The target was a DUF2794 domain-containing protein from Inquilinus limosus, or possibly one domain of that protein. Its binding site comprised helical residues Arg21, Leu24, Leu28, Tyr31, Phe32, Asp33, Val35 and Ala36, a strand from Arg41 to Ala44, and Ser60 in a loop. Structures and outcomes alike came from computation, so every effect on binding is presumably a reasonable guess, but none was measured.

Target sequence: MSQVLDLSQIRRGRGRVYFNRGELGQLLGLYFDRVAAGEWRDYAIDHSVGIAVFSVFRHSHDRPLYGIAKTVGAQGTEYSVYEGKHRLSRSRVLAEVLELFERKLTLVRD

Starting binder, a 113-residue nanobody: QVQLQESGGGLVQAGGSLRLSCAASGNISSIRFMGWYRQAPGKEREFVAAILREGITAYADSVKGRFTISRDNAKNTVYLQMNSLKPEDTAVYYCASNDTDYWGQGTQVTVSS

Numbering runs sequentially along each chain rather than following an antibody scheme. At the start, the binder's Phe33, Phe47 and Ala50 lay against target Phe32, and its Leu52 against target Leu28. Binder Tyr37 and Trp103 met target Val35, while binder Arg32 and Asn98 engaged target Asp42. Each round altered the running best and was compared with it.

Round 1 made the swap Arg32Phe in the binder's CDR1, which was predicted to weaken binding. Arginine had formed a salt bridge with target Asp42 and a hydrogen bond to the backbone of target Tyr43. Phenylalanine rested against both, and its own backbone bonded to Tyr43, but a neutral ring could not replace the charge pairing. New contacts from binder Leu52 and Glu54 to target Tyr43 apparently did not compensate.

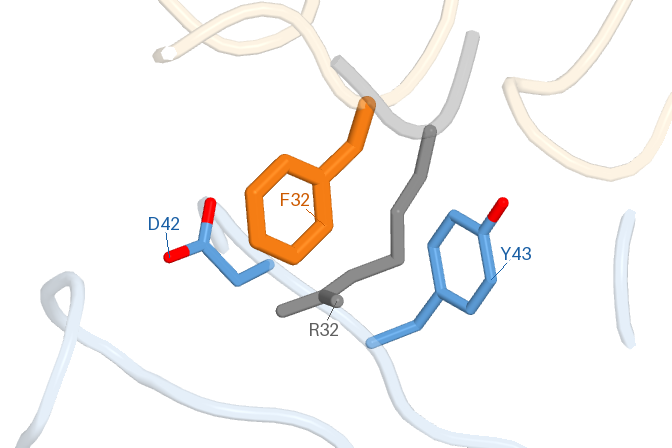
Arg32Phe beside target Asp42 and Tyr43, with the old side chain in gray, the new one in orange and target residues in blue. Dashes in these pictures mark polar contacts in a single prediction; the description keeps to bonds found in a majority of the models.

With Asn98His in CDR3, round 2 scored far below the running best. Asparagine had sat against target Asp42 and hydrogen-bonded to it. The bulkier histidine may have fitted that spot poorly, although the model could not place this variant reliably enough to tell.

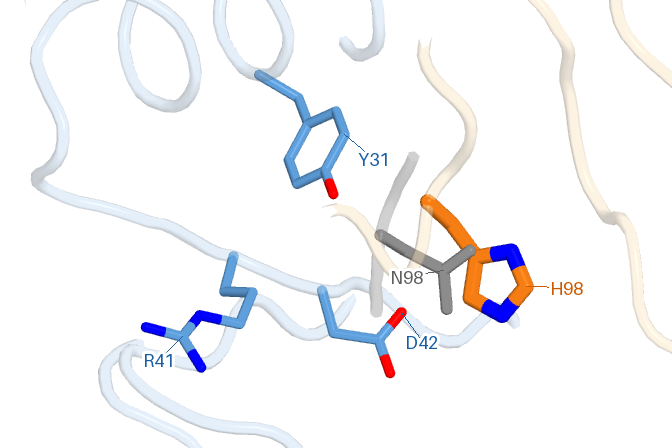
Asn98His with target Tyr31, Arg41 and Asp42.

Round 3 tried Thr100Asp, also in CDR3, and the modelled interface deteriorated. Threonine had only grazed target Arg41. An acid might seem a natural partner for that arginine, but the variant's position on the target was uncertain, leaving the loss unexplained.

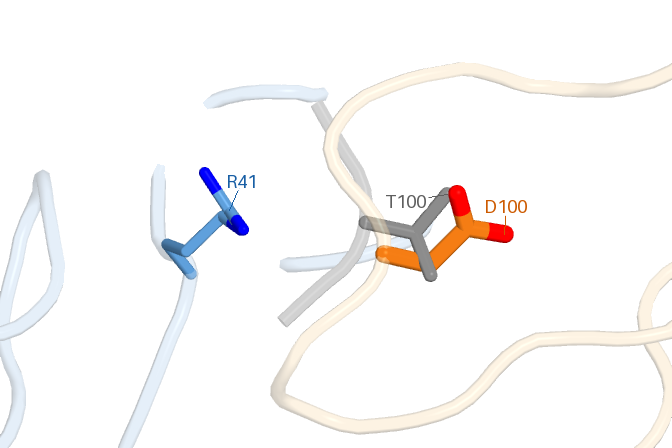
Thr100Asp near target Arg41.

Arg32Lys, in round 4, was predicted to strengthen binding and became the running best. Lysine preserved the salt bridge with target Asp42, the bond to the backbone of target Tyr43 and the packing against that residue. The contacts therefore did not explain the gain, though the more compact charged tip may have fitted better.

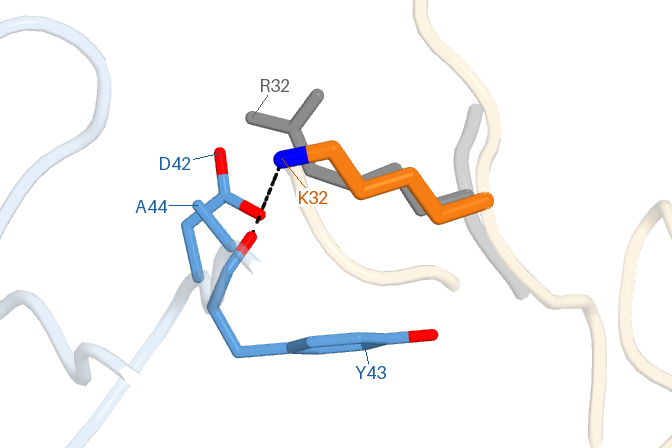
Arg32Lys with target Asp42, Tyr43 and Ala44.

Round 5 introduced Phe33Leu in CDR1 and scored below the running best. Phenylalanine had packed against target Tyr31 and Phe32, whereas leucine touched Phe32 and Tyr43. Binder Lys32 lost its packing on target Tyr43, and binder Tyr37 its bond to the target backbone. Despite gains elsewhere, leucine seemed a poorer match than a flat ring for this aromatic patch.

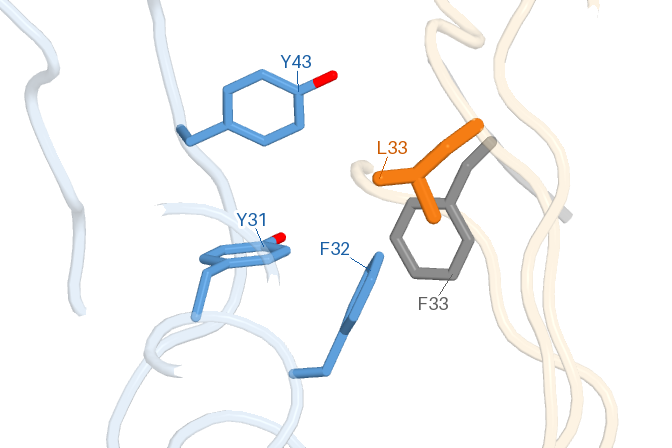
Phe33Leu among target Tyr31, Phe32 and Tyr43.

The swap in round 6 was Phe33Tyr, which improved the modelled interface and was carried forward. Tyrosine kept the packing against target Tyr31 and Phe32 and also reached target Tyr43, linking helix and strand. That wider coverage probably outweighed the loss of the hydrogen bond from binder Tyr37 to the backbone of target Phe32.

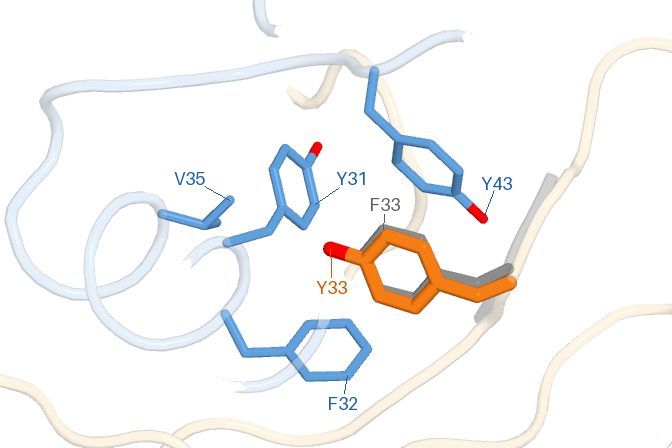
Phe33Tyr with target Tyr31, Phe32, Val35 and Tyr43.

Round 7 followed with Tyr33Asn, and predicted binding weakened greatly. Of the aromatic residues that tyrosine had covered, the small amide touched only target Phe32. The hydrogen bonds from binder Lys32 to target Tyr43 and from binder Asn98 to target Asp42 also vanished, suggesting that the ring had helped hold neighbouring contacts in place.

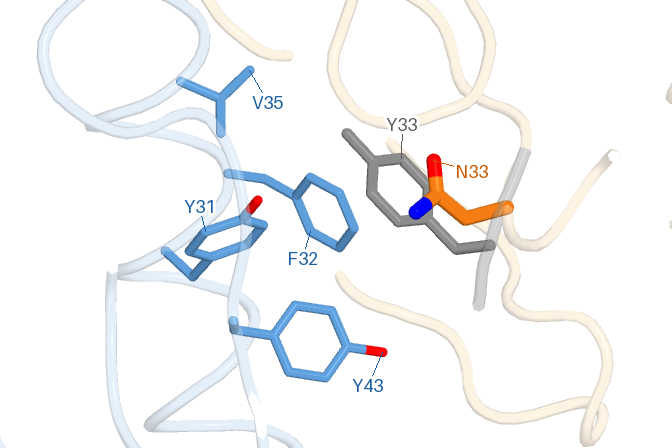
Tyr33Asn with target Tyr31, Phe32, Val35 and Tyr43.

Asp99Lys reversed a charge in CDR3 in round 8 and scored below the running best. Aspartate had hydrogen-bonded to the side chain and backbone of target Ser60, and its backbone had paired with that of target Arg41. Lysine traded these for a salt bridge with target Asp42, while binder Tyr33 gained a bond to target Tyr31. A long, flexible side chain may have held the loop less well.

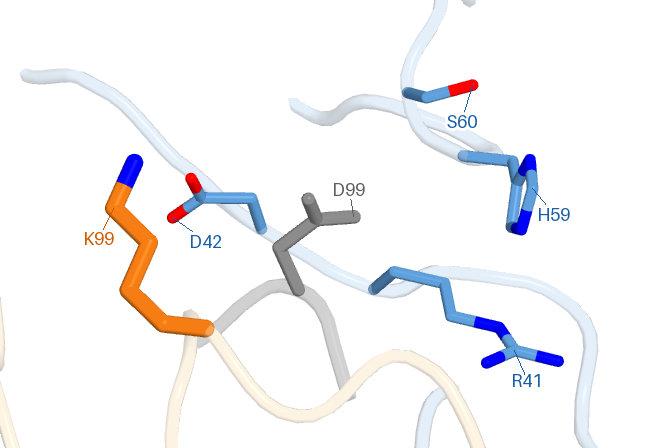
Asp99Lys with target Arg41, Asp42, His59 and Ser60.

In round 9, Tyr33Pro made the modelled interface deteriorate sharply. The tyrosine that had spanned target Tyr31, Phe32 and Tyr43 was gone, and no dependable binding arrangement emerged. Proline lacks both an aromatic ring and a backbone NH, so it may have disturbed CDR1 as well as the packing.

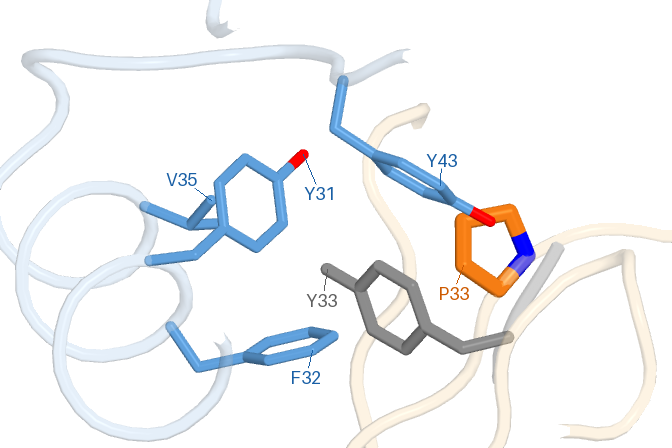
Tyr33Pro with target Tyr31, Phe32, Val35 and Tyr43.

Asn98Asp, the swap in round 10, was predicted to weaken binding severely. Asparagine's amide could donate a hydrogen bond to target Asp42. Aspartate has almost the same shape but instead put a negative charge next to that acid, making repulsion the likely cause.

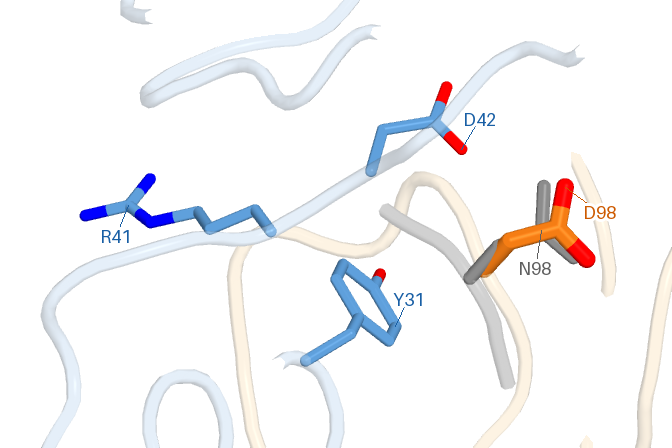
Asn98Asp with target Tyr31, Arg41 and Asp42.

Round 11 tested Asp99Gln, which scored below the running best. Glutamine merely brushed target Asp42 and Ser60, without reproducing aspartate's hydrogen bonds to target Ser60 and Arg41. Like lysine, it was probably too long and mobile for this part of the loop.

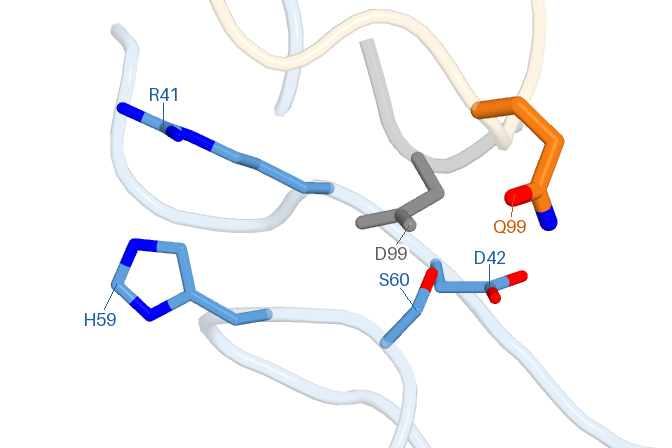
Asp99Gln with target Arg41, Asp42, His59 and Ser60.

Round 12 combined Met34Ile in CDR1 with Asp99Pro in CDR3. The pair was predicted to strengthen binding, and both swaps entered the running best. Neither residue at position 34 touched the target consistently. Proline gave up aspartate's hydrogen bonds and lay against target Asp42, perhaps stiffening the loop. Binder Tyr33 gained a hydrogen bond to target Tyr31, while binder Ala58 and Thr100 came to rest on target Phe32 and Val35, respectively. This round alone could not divide the credit.

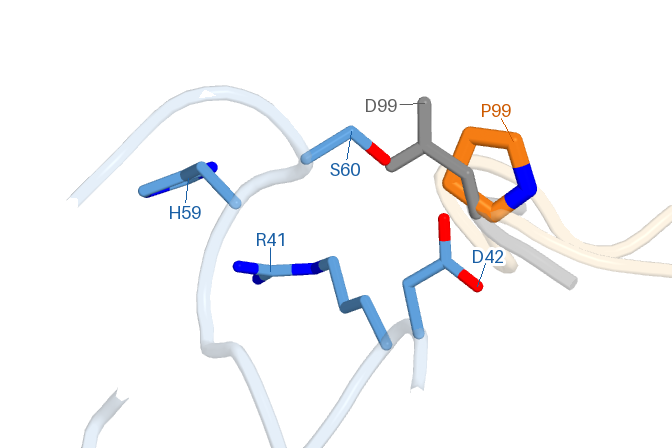
Asp99Pro with target Arg41, Asp42, His59 and Ser60.

Round 13 applied Ile34Met while retaining Pro99, and the modelled interface deteriorated. Position 34 again made no lasting target contact, yet the adjacent binder Tyr33 lost its bond to target Tyr31. Isoleucine thus contributed in its own right, possibly because its branched side chain steadied the backbone carrying the tyrosine.

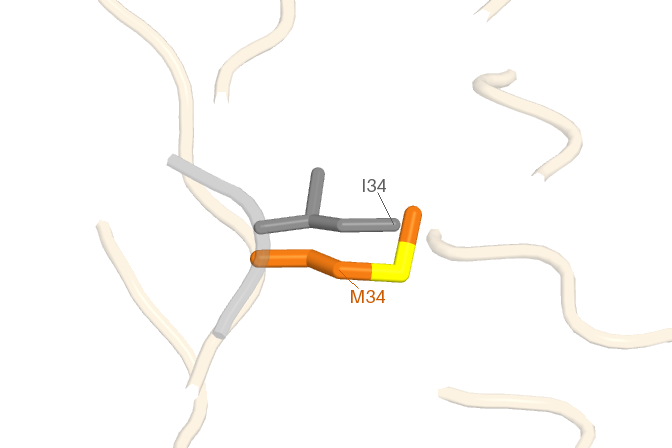
Ile34Met, with no target residue close enough to be drawn.

Asn98Ile in round 14 scored far below the running best. Isoleucine packed against target Tyr43 but could not hydrogen-bond to target Asp42 as asparagine had. Binder Lys32 lost its packing on target Tyr43, and binder Tyr33 its bond to target Tyr31. A new salt bridge between binder Asp101 and target Arg41 evidently fell short of repairing this.

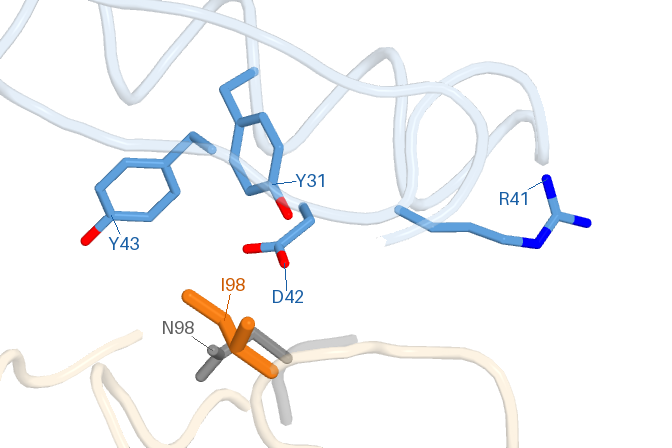
Asn98Ile with target Tyr31, Arg41, Asp42 and Tyr43.

For round 15 the swap was Pro99Leu, and binding was predicted to weaken. Proline had rested on target Asp42, whereas leucine only skimmed target Ser60, and the nanobody shifted on the target. New hydrogen bonds formed, but binder Lys32, Leu52 and Ala58 lost their packing on target Tyr43, Leu28 and Phe32, respectively. Proline's compact ring may have helped keep the binder seated.

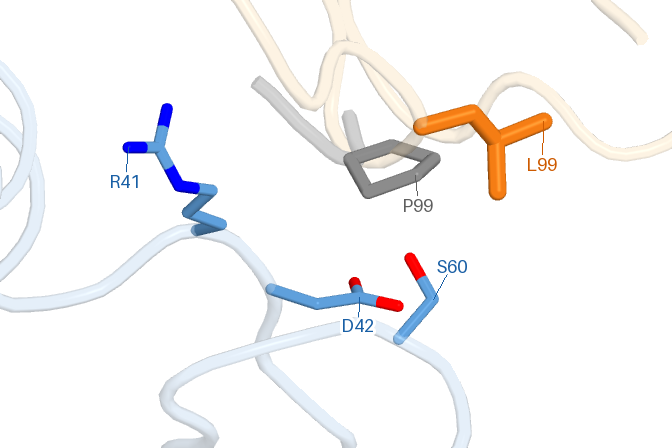
Pro99Leu with target Arg41, Asp42 and Ser60.

Round 16 made Ala50Ser in CDR2, which scored about level with the running best and was not kept. Both small side chains lay against target Phe32, so the added hydroxyl seemed to be tolerated. Binder Arg45 gained a hydrogen bond to the backbone of target Ala36, with no clear benefit.

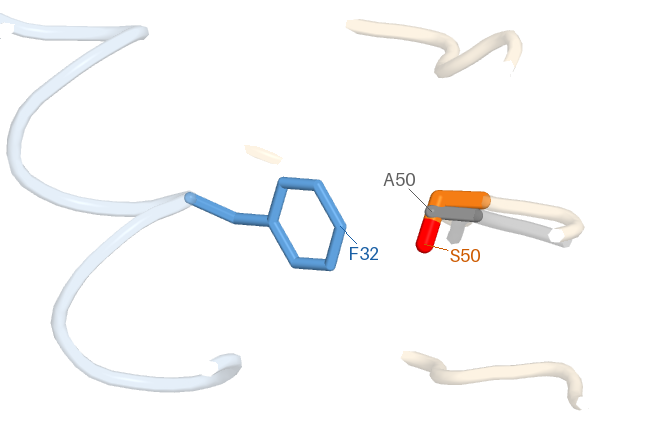
Ala50Ser beside target Phe32.

With Tyr33Asp in round 17, the modelled interface deteriorated. Aspartate touched only target Phe32, giving up tyrosine's contacts with target Tyr31 and Tyr43. Binder Asn98 picked up packing and a hydrogen bond with target Tyr31, which may have cushioned the loss, but a short polar residue again seemed unable to replace the ring.

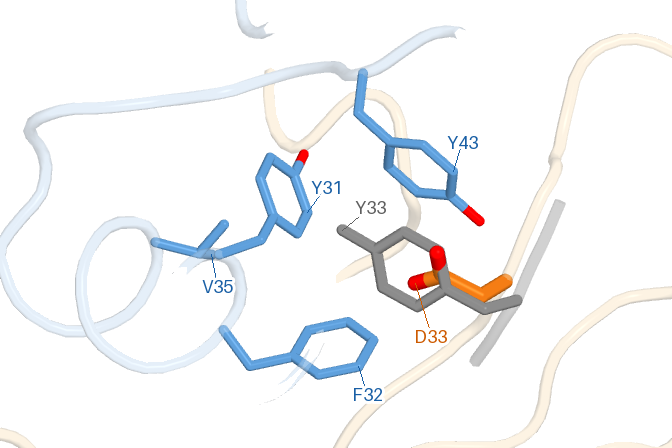
Tyr33Asp with target Tyr31, Phe32, Val35 and Tyr43.

Round 18 brought Pro99Trp, predicted to weaken binding greatly. Tryptophan lay against target Ser60 and His61 instead of Asp42. Next to it, binder Thr100 lost its packing on target Val35 and its backbone bond with target Arg41, and binder Lys32 no longer packed on target Tyr43. The large ring probably pushed CDR3 out of position.

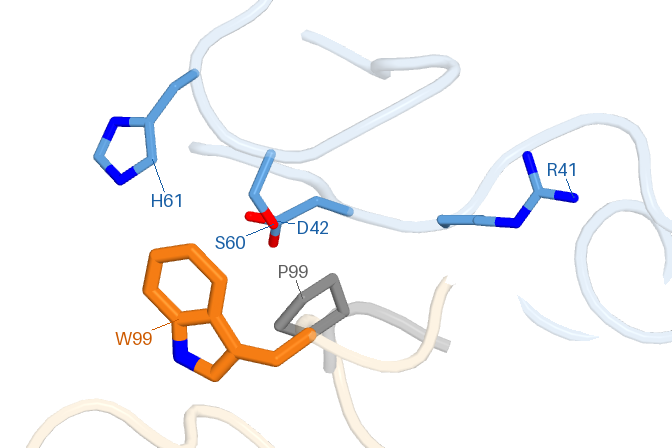
Pro99Trp with target Arg41, Asp42, Ser60 and His61.

The best design overall came from round 12 and carried Arg32Lys, Phe33Tyr, Met34Ile and Asp99Pro. It scored far above the starting nanobody, and its interface was predicted with confidence.

Final sequence: QVQLQESGGGLVQAGGSLRLSCAASGNISSIKYIGWYRQAPGKEREFVAAILREGITAYADSVKGRFTISRDNAKNTVYLQMNSLKPEDTAVYYCASNPTDYWGQGTQVTVSS

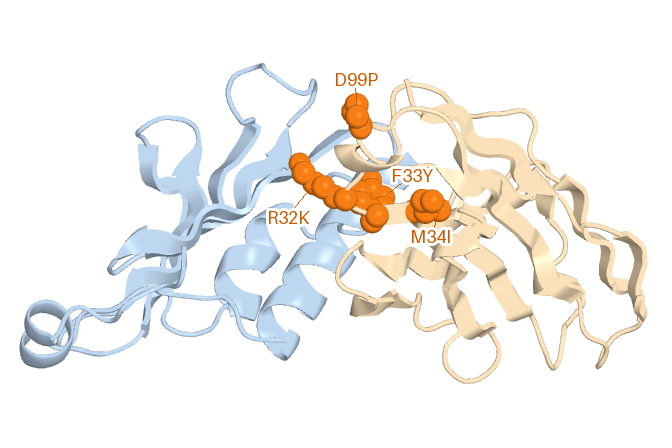
The whole final complex, with the target in pale blue, the binder in pale orange and the side chains that differ from the start as orange spheres.

Taken together, the predictions favored a binder that covered the target's aromatic patch and complemented its Asp42. Binder position 33 needed an aromatic ring, preferably tyrosine, to span target Tyr31, Phe32 and Tyr43, with isoleucine at 34 apparently supporting it. Target Asp42 was best served by a positive charge at binder position 32, where lysine outscored arginine, and by asparagine's small hydrogen-bond donor at 98. In CDR3, the favored design had compact proline at 99, adopted together with Ile34, and threonine at 100. Binder Phe47, Ala58 and a small residue at 50 completed the packing around target Phe32. Binder Tyr37 and Trp103 covered target Val35 and binder Leu52 met target Leu28, though these were never varied.

The predictions disfavored non-aromatic residues at binder position 33, phenylalanine in place of the charge at 32, an acid or a larger residue at 98, long or bulky side chains at 99, and aspartate at 100. New salt bridges or hydrogen bonds elsewhere did not rescue designs that gave up the central contacts.